The binder covers a largely helical surface on its target, an Asp23/Gls24 family envelope stress response protein from unclassified Spirochaetota. Nonpolar side chains line one part of this surface, arginines and a histidine line another, and loops form the edges.

Target sequence: MRNRVNVDKYGLESMVRHTISRNPDMRLHVRRMPMRLVSSPLKMDYAGSSSVDIEVDVDVRYGADVIKTVEKASQEIRDNLLKLTRVNVKSLEINVKDIFDEKEAAAKV

Starting design, a 66-residue minibinder: QLSKEEALQFLLFNLYFLFNFLEDNAAEEEEEEEEEEEGGEGEVAIAEKMLSQAMDMLDQFIEEMQ

Folding the sequences together gives this model.
Amino acid sequence: MRNRVNVDKYGLESMVRHTISRNPDMRLHVRRMPMRLVSSPLKMDYAGSSSVDIEVDVDVRYGADVIKTVEKASQEIRDNLLKLTRVNVKSLEINVKDIFDEKEAAAKV
Amino acid sequence: QLSKEEALQFLLFNLYFLFNFLEDNAAEEEEEEEEEEEGGEGEVAIAEKMLSQAMDMLDQFIEEMQ
């Protein structure tokens, strides 16, 4: 018996956000637009019954290796979705929109 | 009794809610001023603890799946 979980778009979003939150070198690129459009940092399109196309906008931590960080996040997202939902990630695009600096009060190294 | 599937879907929905709640409260960039709580637990602090616990639970689900 296969443990396939039918995960809707809210669940997929939660899984992607969970994976990115566990990555200390990146965060979702969130914009607040109080009047009109709220620009979503995460887009998902189902491609058939078991495949998904994902596009996510992120910020990368100042000082991190951008390429290596993106490669790590890409692999983790694919692995987590495959393990839990058996959803195949047909395409995954991680867009680096900005650099953020963690607010460290103590150190200026 | 909830199946593993139902429990996972419930967990993912709670994570969705918690992520959105905390992002809404964090987007003002004035949390430092709002952290002037009377030393009691604030709604944001409670949500942060709940998010941390839910994140750990999802980690366990991921490791249990092969």
């Amino acid at each position: 018996m296969r443990n396939r979980v039918n995960v809707d778009k809210y669940g997929l979003e939660s899984m992607v956000r969970h994976t990115i939150s566990r990555n200390p070198d990146m965060r979702l690129h969130v914009r607040r637009m109080p009047m009109r459009l709220v620009s979503s940092p995460l887009k998902m399109d189902y491609a058939g019954s078991s495949s998904v196309d994902i596009e996510v906008d992120v910020d990368v931590r100042y000082g991190a290796d951008v390429i290596k960080t993106v490669e790590k996040a890409s692999q983790e997202i694919r692995d987590n979705l495959l393990k839990l939902t058996r959803v195949n990630v047909k395409s995954l695009e991680i867009n680096v929109k900005d650099i953020f600096d963690e607010k460290e009060a103590a150190a200026k190294v | 009794q909830l199946s593993k599937e139902e429990a996972l879907q419930f967990l993912l929905f709670n994570l969705y809610f918690l992520f959105n709640f905390l992002e809404d409260n964090a987007a003002e960039e004035e949390e430092e001023e709002e952290e002037e709580e009377e030393g009691g637990e604030g709604e944001v602090a409670i949500a942060e603890k709940m998010l941390s616990q839910a994140m750990d639970m999802l980690d366990q689900f991921i490791e249990e799946m092969q």

The binder's first helix runs from target V5 past S14 and R17, while its second helix meets target H18, R22, N80 and L84. Each mutant carries substitutions in the binder and is compared with the baseline, the best design so far. All structures and outcomes here are computed, and none is measured in an experiment.

## Mutant 1

With E to Q at position 30, does modelled binding match, exceed or fall short of the baseline's?

Prediction: It roughly matches it. Neither side chain makes a lasting contact with the target from this first-helix position, which may be why removing the charge matters little. The starting design remains the baseline.

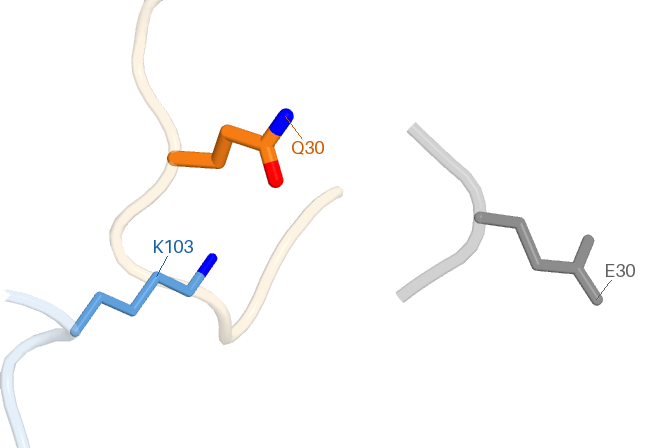
E to Q at position 30 with target K103, showing the old side chain in gray, the new in orange and the target in blue. Only one of the repeated predictions is pictured each time, with dashes for its possible hydrogen bonds; the text counts only contacts that most of the models share.

## Mutant 2

Are L to Y at position 15, Y to I at position 16 and D to A at position 56 good or bad news for binding?

Prediction: Bad news, as computed binding suffers greatly. In the baseline, binder L15 grazes target S14, binder Y16 rests against target Y10 and E13, and binder D56 forms a salt bridge with target R22. Losing the ring at 16 or the charge at 56 could hurt, but the mutant cannot be placed reliably on the target.

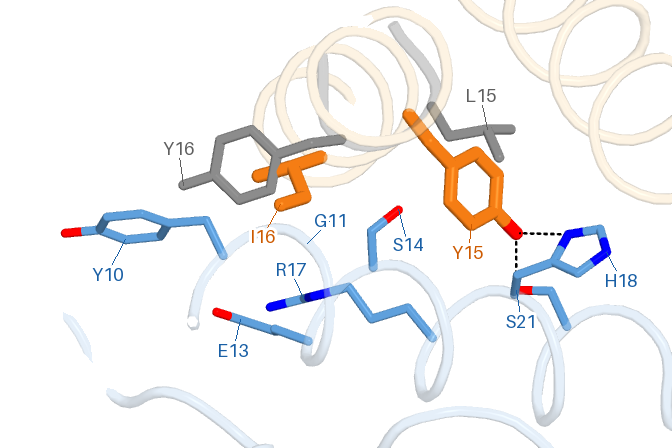
Y to I at position 16 and L to Y at position 15, with target Y10, E13 and S14.

## Mutant 3

What happens to binding when the binder carries K to F at position 4?

Prediction: Binding probably deteriorates sharply. Binder K4, early in the first helix, has no stable target partner, and the mutant's placement is uncertain. The contacts do not explain this result.

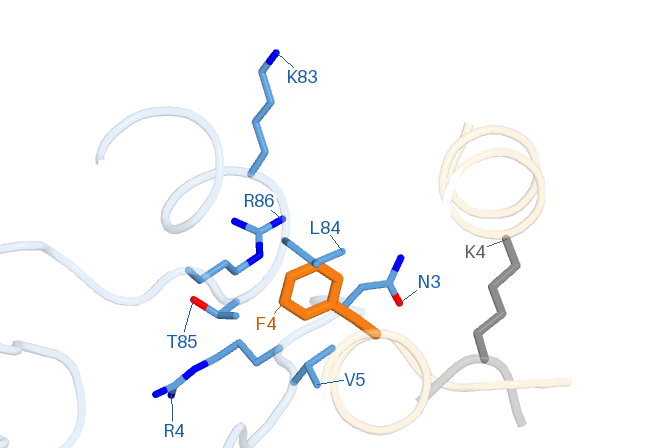
K to F at position 4, overlaid on the baseline pose with target N3, V5 and L84.

## Mutant 4

Could L to N at position 12, F to Y at position 19 and D to W at position 24 tighten the binder's hold?

Prediction: No, a far looser hold is expected, with no dependable bound structure. Binder L12 normally nestles among target V7, G11, S14 and M15, a largely nonpolar patch that asparagine may suit poorly. Binder F19 lies against target R17 and H18, while binder D24 has no regular partner. Any of the substitutions could contribute.

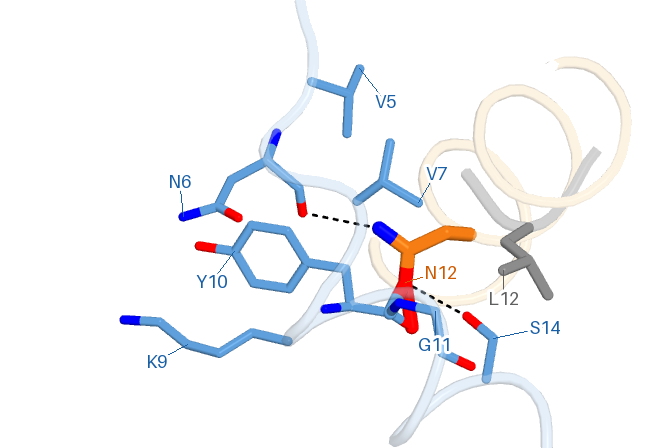
L to N at position 12, with target V7, G11 and S14.

## Mutant 5

Do E to M at position 5, E to W at position 23 and F to N at position 61 give better affinity than the baseline has?

Prediction: No, predicted affinity is much poorer. In the baseline, binder E5 touches target V5, binder E23 pairs with target R17, and binder F61 brushes target L84. Tryptophan cannot keep the salt bridge, which is one possible cause, although the new contacts are unresolved.

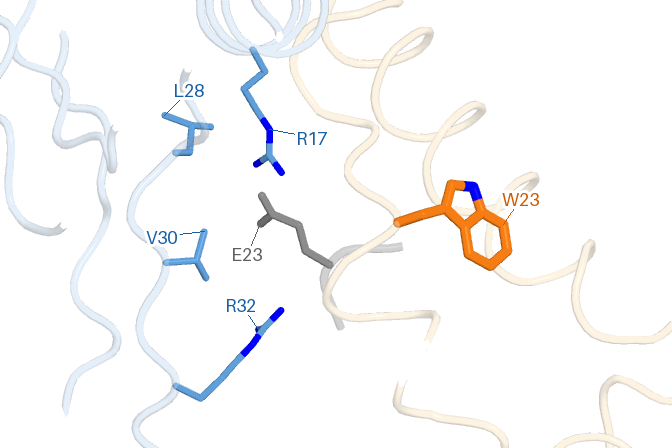
E to W at position 23, overlaid on the baseline pose with target R17, V30 and R32.

## Mutant 6

Would L to A at position 12, E to K at position 23 and M to R at position 55 make a better binder?

Prediction: No, a much worse one, with no convincing fit. Alanine offers less surface to the patch around target V7 and M15. Lysine replaces the acidic partner of target R17, and arginine replaces a methionine lying against target H18, S21 and R22, so charge repulsion is plausible at both sites.

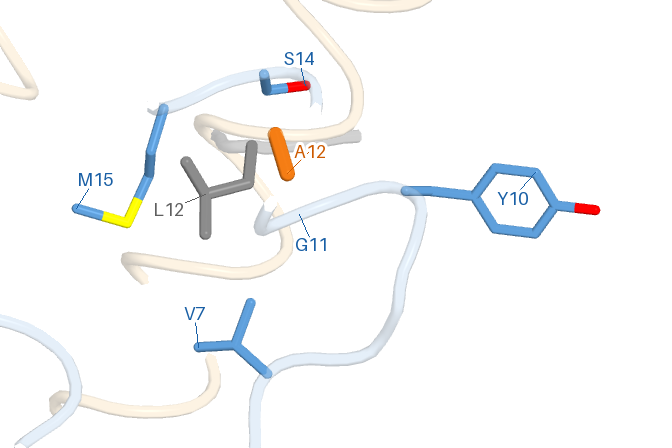
L to A at position 12, overlaid on the baseline pose with target V7, G11 and M15.

## Mutant 7

With A to V at position 27, M to R at position 55 and D to Y at position 59, does modelled binding match, exceed or fall short of the baseline's?

Prediction: It falls far short. In the baseline, binder A27 touches target R32, while binder M55 and D59 both engage target H18 and R22. Adding a positive charge and removing a negative one beside target R22 may be costly, but there is no trustworthy mutant structure to confirm it.

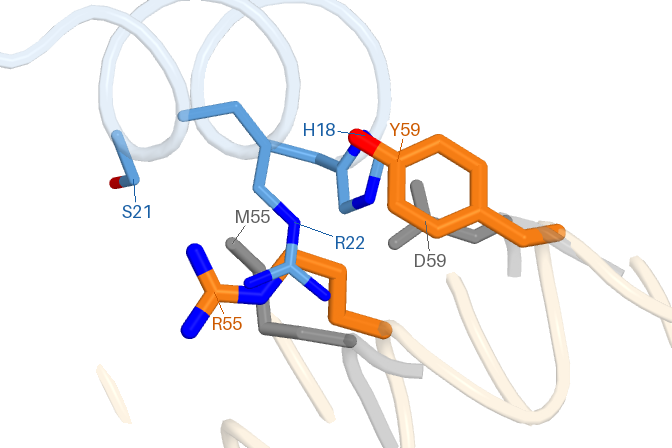
M to R at position 55 and D to Y at position 59, overlaid on the baseline pose with target H18, S21 and R22.

## Mutant 8

Are L to K at position 12, E to V at position 23 and L to M at position 58 good or bad news for binding?

Prediction: Bad news, with a steep drop in computed binding and no clear placement. Lysine would bring charge to the nonpolar patch at target V7 and M15, and valine cannot form a salt bridge with target R17. Whether methionine keeps binder L58's contact with target H18 is unknown.

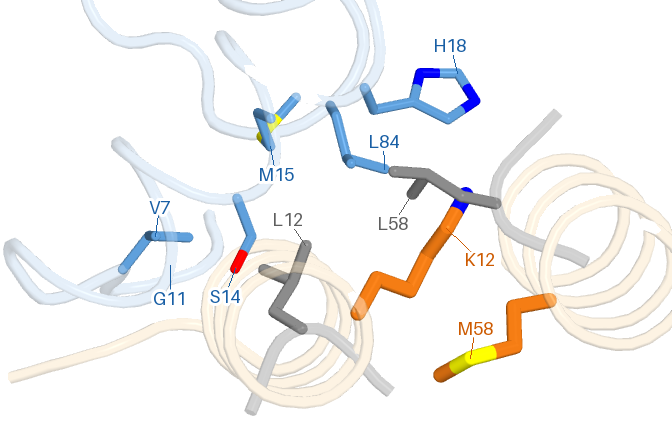
L to K at position 12 and L to M at position 58, overlaid on the baseline pose with target V7, M15 and H18.

## Mutant 9

What happens to binding when the binder carries Y to D at position 16?

Prediction: Binding probably weakens. The backbone hydrogen bond with target S14 survives, but the ring's packing against target Y10 and E13 is gone, and aspartate puts a negative charge near that glutamate. Lost packing and repulsion are both likely contributors.

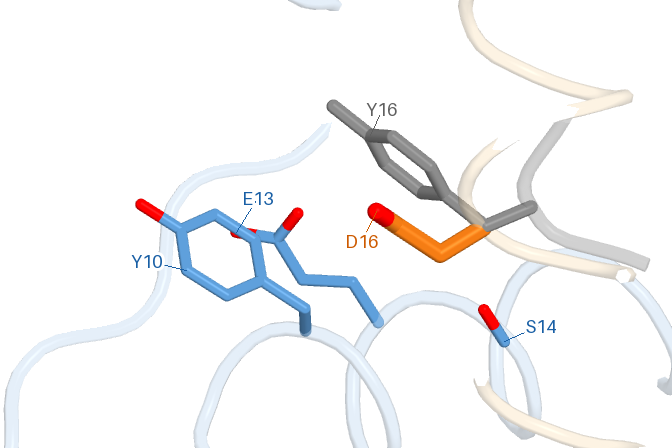
Y to D at position 16, with target Y10, E13 and S14.

## Mutant 10

Could Q to A at position 9 and L to I at position 12 tighten the binder's hold?

Prediction: No, the modelled hold is far looser, and the bound arrangement is uncertain. Alanine cannot reproduce the hydrogen bond from binder Q9 to the backbone of target N6. Isoleucine stays nonpolar but branches closer to the backbone than leucine, so it may fit poorly against target G11 and S14.

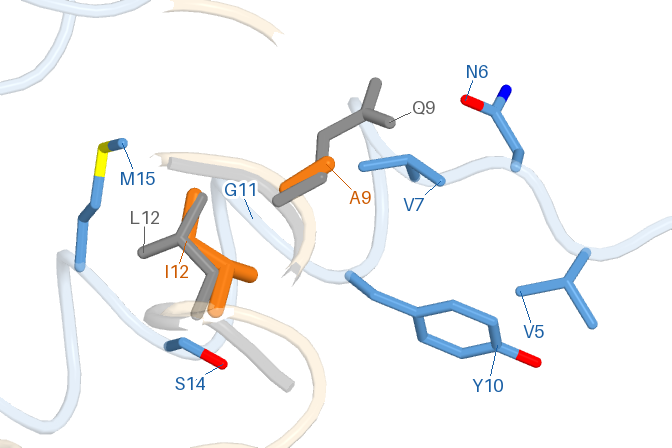
L to I at position 12 and Q to A at position 9, with target N6, G11 and S14.

## Mutant 11

Does Q to N at position 9 give better affinity than the baseline has?

Prediction: No, predicted affinity is about equal. Asparagine is one carbon shorter but still hydrogen bonds to the backbone of target N6, so either amide appears to serve. The starting design is still the baseline.

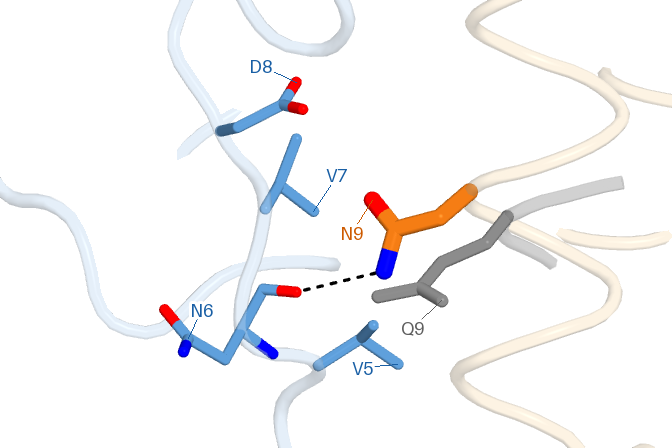
Q to N at position 9, with target V5, N6 and V7.

## Mutant 12

Would F to M at position 19, D to N at position 24 and A to K at position 27 make a better binder?

Prediction: No, a worse one. Binder M19 keeps the contact with target R17 but loses H18, perhaps because it lacks the ring's broad face. Binder K27 still touches target R32, now bringing like charges together, and position 24 stays out of steady contact. These effects cannot be separated.

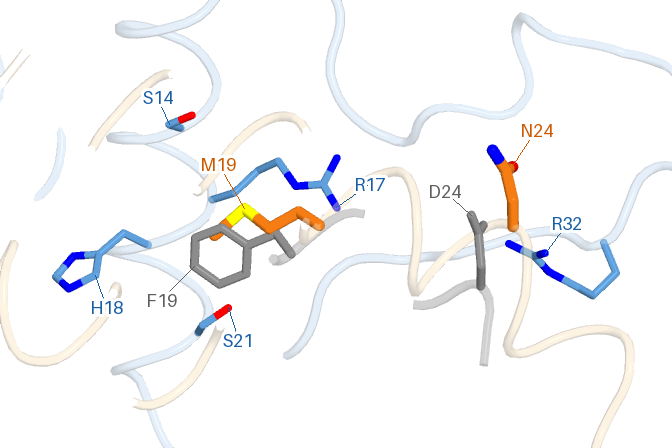
F to M at position 19 and D to N at position 24, with target R17, H18 and R32.

## Mutant 13

With K to F at position 4, E to R at position 48 and Q to S at position 66, does modelled binding match, exceed or fall short of the baseline's?

Prediction: It exceeds it, and this mutant becomes the baseline. None of the old residues has a stable partner. Now binder F4 lies against target V5, the terminal binder S66 hydrogen bonds to target K83, and binder M65 gains a contact with target R2. Binder R48 has no lasting contact. Since F4 alone fares badly in mutant 3, the gain seems to depend on one or both of its companions.

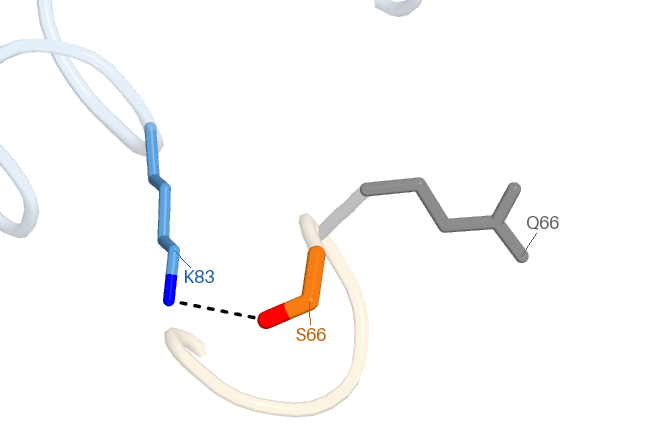
Q to S at position 66 with target K83, the old binder overlaid on the new pose.

## Mutant 14

Are F to L at position 4, L to Y at position 12 and E to K at position 30 good or bad news for binding?

Prediction: Bad news, as computed binding falls heavily and no reliable structure emerges. Leucine removes the ring that meets target V5, and tyrosine may be too bulky beside target G11. In this baseline, binder E30 also forms a salt bridge with target R32, which lysine cannot maintain.

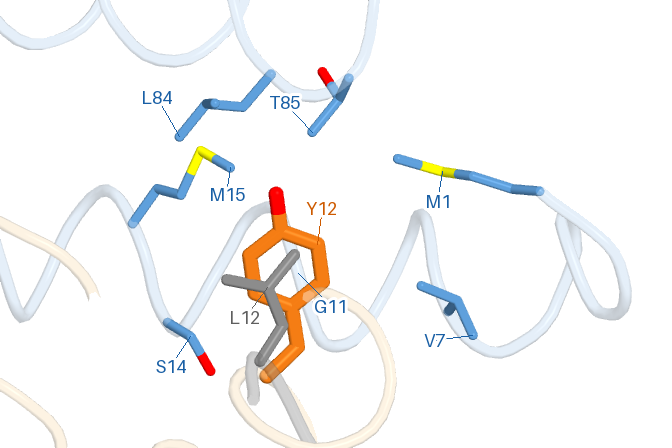
L to Y at position 12, with target V7, G11, S14 and M15.

## Mutant 15

What happens to binding when the binder carries M to A at position 65?

Prediction: Binding probably improves, and the substitution is carried forward. At the end of the second helix, methionine touches target R2, N3, K83 and L84, whereas alanine keeps only K83 and L84. A small side chain may let the helix settle more comfortably, though the contacts alone do not explain the gain.

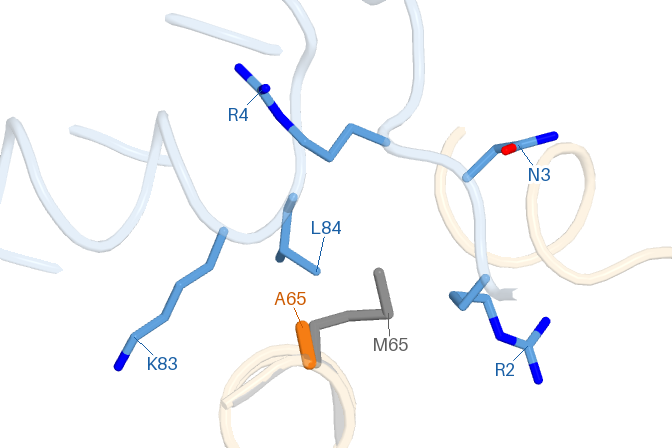
M to A at position 65, with target R2, N3, K83 and L84.

## Mutant 16

Could E to M at position 23, E to F at position 31 and D to Y at position 59 tighten the binder's hold?

Prediction: No, a much looser hold is expected, with the new contacts undetermined. In the baseline, binder E23 pairs with target R17 and touches target V30, while binder D59 bonds to target H18 and R22. Binder E31 has no regular partner. Removing the acidic partners of both arginines is a plausible cause.

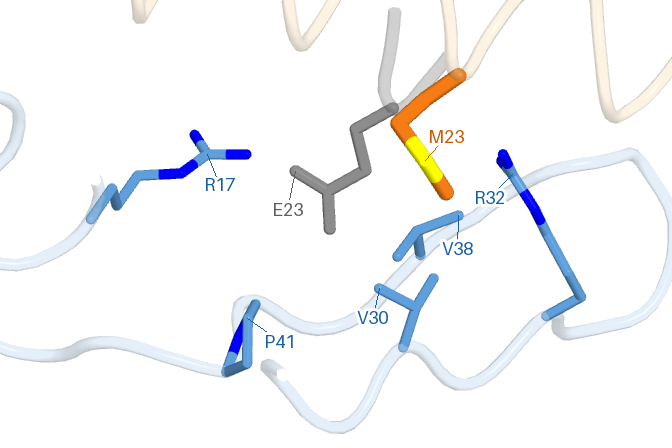
E to M at position 23, overlaid on the baseline pose with target R17, V30 and R32.

## Mutant 17

Do E to A at position 5 and Q to N at position 9 give better affinity than the baseline has?

Prediction: Yes, predicted affinity is better, and both substitutions join the baseline. Binder A5 still touches target V5, while binder N9 gives up its contact with that valine but keeps the bond to the target N6 backbone. The change at 9 is neutral in mutant 11, so removing a charge beside the valine may be what helps, but A5 is never tested alone.

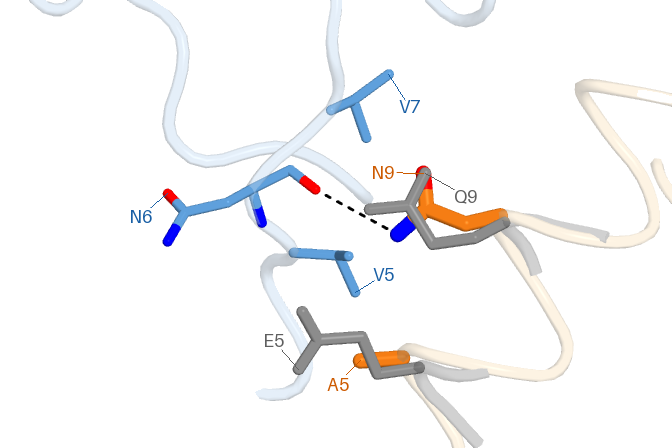
Q to N at position 9 and E to A at position 5, with target V5, N6 and V7.

## Mutant 18

Would F to A at position 10, N to E at position 14 and Y to D at position 16 make a better binder?

Prediction: No, a far worse one, with no settled placement. Aspartate at 16 would again replace a ring with a negative charge near target E13. Binder F10 and N14 have no persistent target partners, so the contacts do not explain why the drop is larger than in mutant 9.

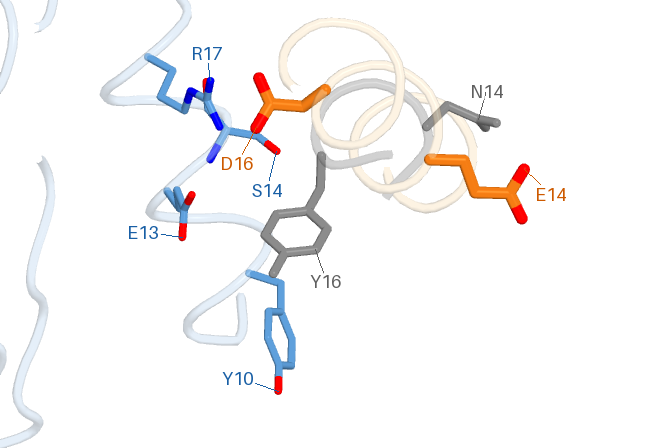
Y to D at position 16 and N to E at position 14, overlaid on the baseline pose with target Y10, E13 and S14.

## Mutant 19

With A to E at position 5 and L to M at position 12, does modelled binding match, exceed or fall short of the baseline's?

Prediction: It falls far short, and the baseline stands. Glutamate returns a charge to the contact with target V5. Binder M12 keeps target V7, G11 and M15 and the backbone hydrogen bond with target S14, but no longer packs against that serine. Either change may outweigh a new contact between binder L58 and target M15.

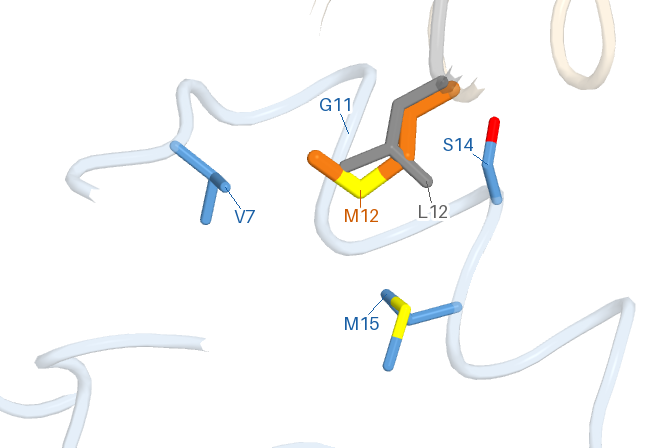
L to M at position 12, with target V7, G11, S14 and M15.

## The final design

The best design is mutant 17, which also inherits the substitutions of mutants 13 and 15. With F4, A5, N9, R48, A65 and S66, it is predicted to bind far better than the starting design.

Final sequence: QLSFAEALNFLLFNLYFLFNFLEDNAAEEEEEEEEEEEGGEGEVAIARKMLSQAMDMLDQFIEEAS

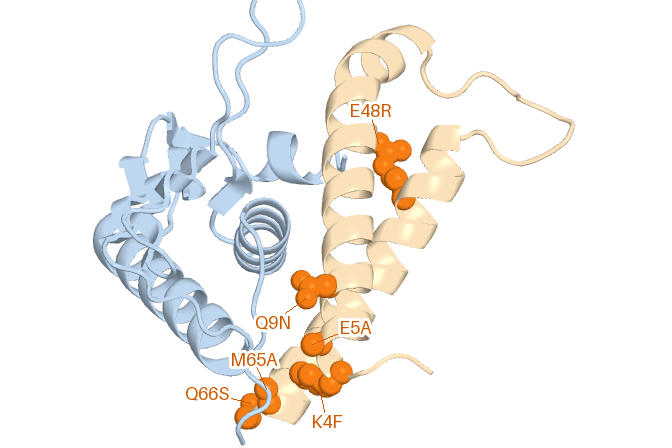
The final complex, with the target in pale blue, the binder in pale orange and side chains that differ from the start as orange spheres.

## What this target wants

On the binder's first helix, the predictions favor leucine at 12 against target V7, G11, S14 and M15. Every mutant replacing it fares far worse, although each also carries other substitutions. They favor aromatic rings at 16, against target Y10 and E13, and at 19, against target R17 and H18. An amide at 9 reaches the target N6 backbone, and binder L8 spans target V5 and L84.

Opposite the target's arginines, the favored designs keep acids: binder E23 for target R17, and binder D56 and D59 for target R22. Nonpolar binder M55 and L58 cover target H18. At the edges, the predictions favor alanine at 65 beside target K83 and L84 and, in the combinations tried, binder F4 and A5 by target V5 and binder S66 by target K83.

The predictions argue against aspartate at 16 and phenylalanine at 4 on its own. Less directly, they argue against replacing binder L12, removing the acids at 23, 56 and 59, or placing positive charges opposite the target's arginines.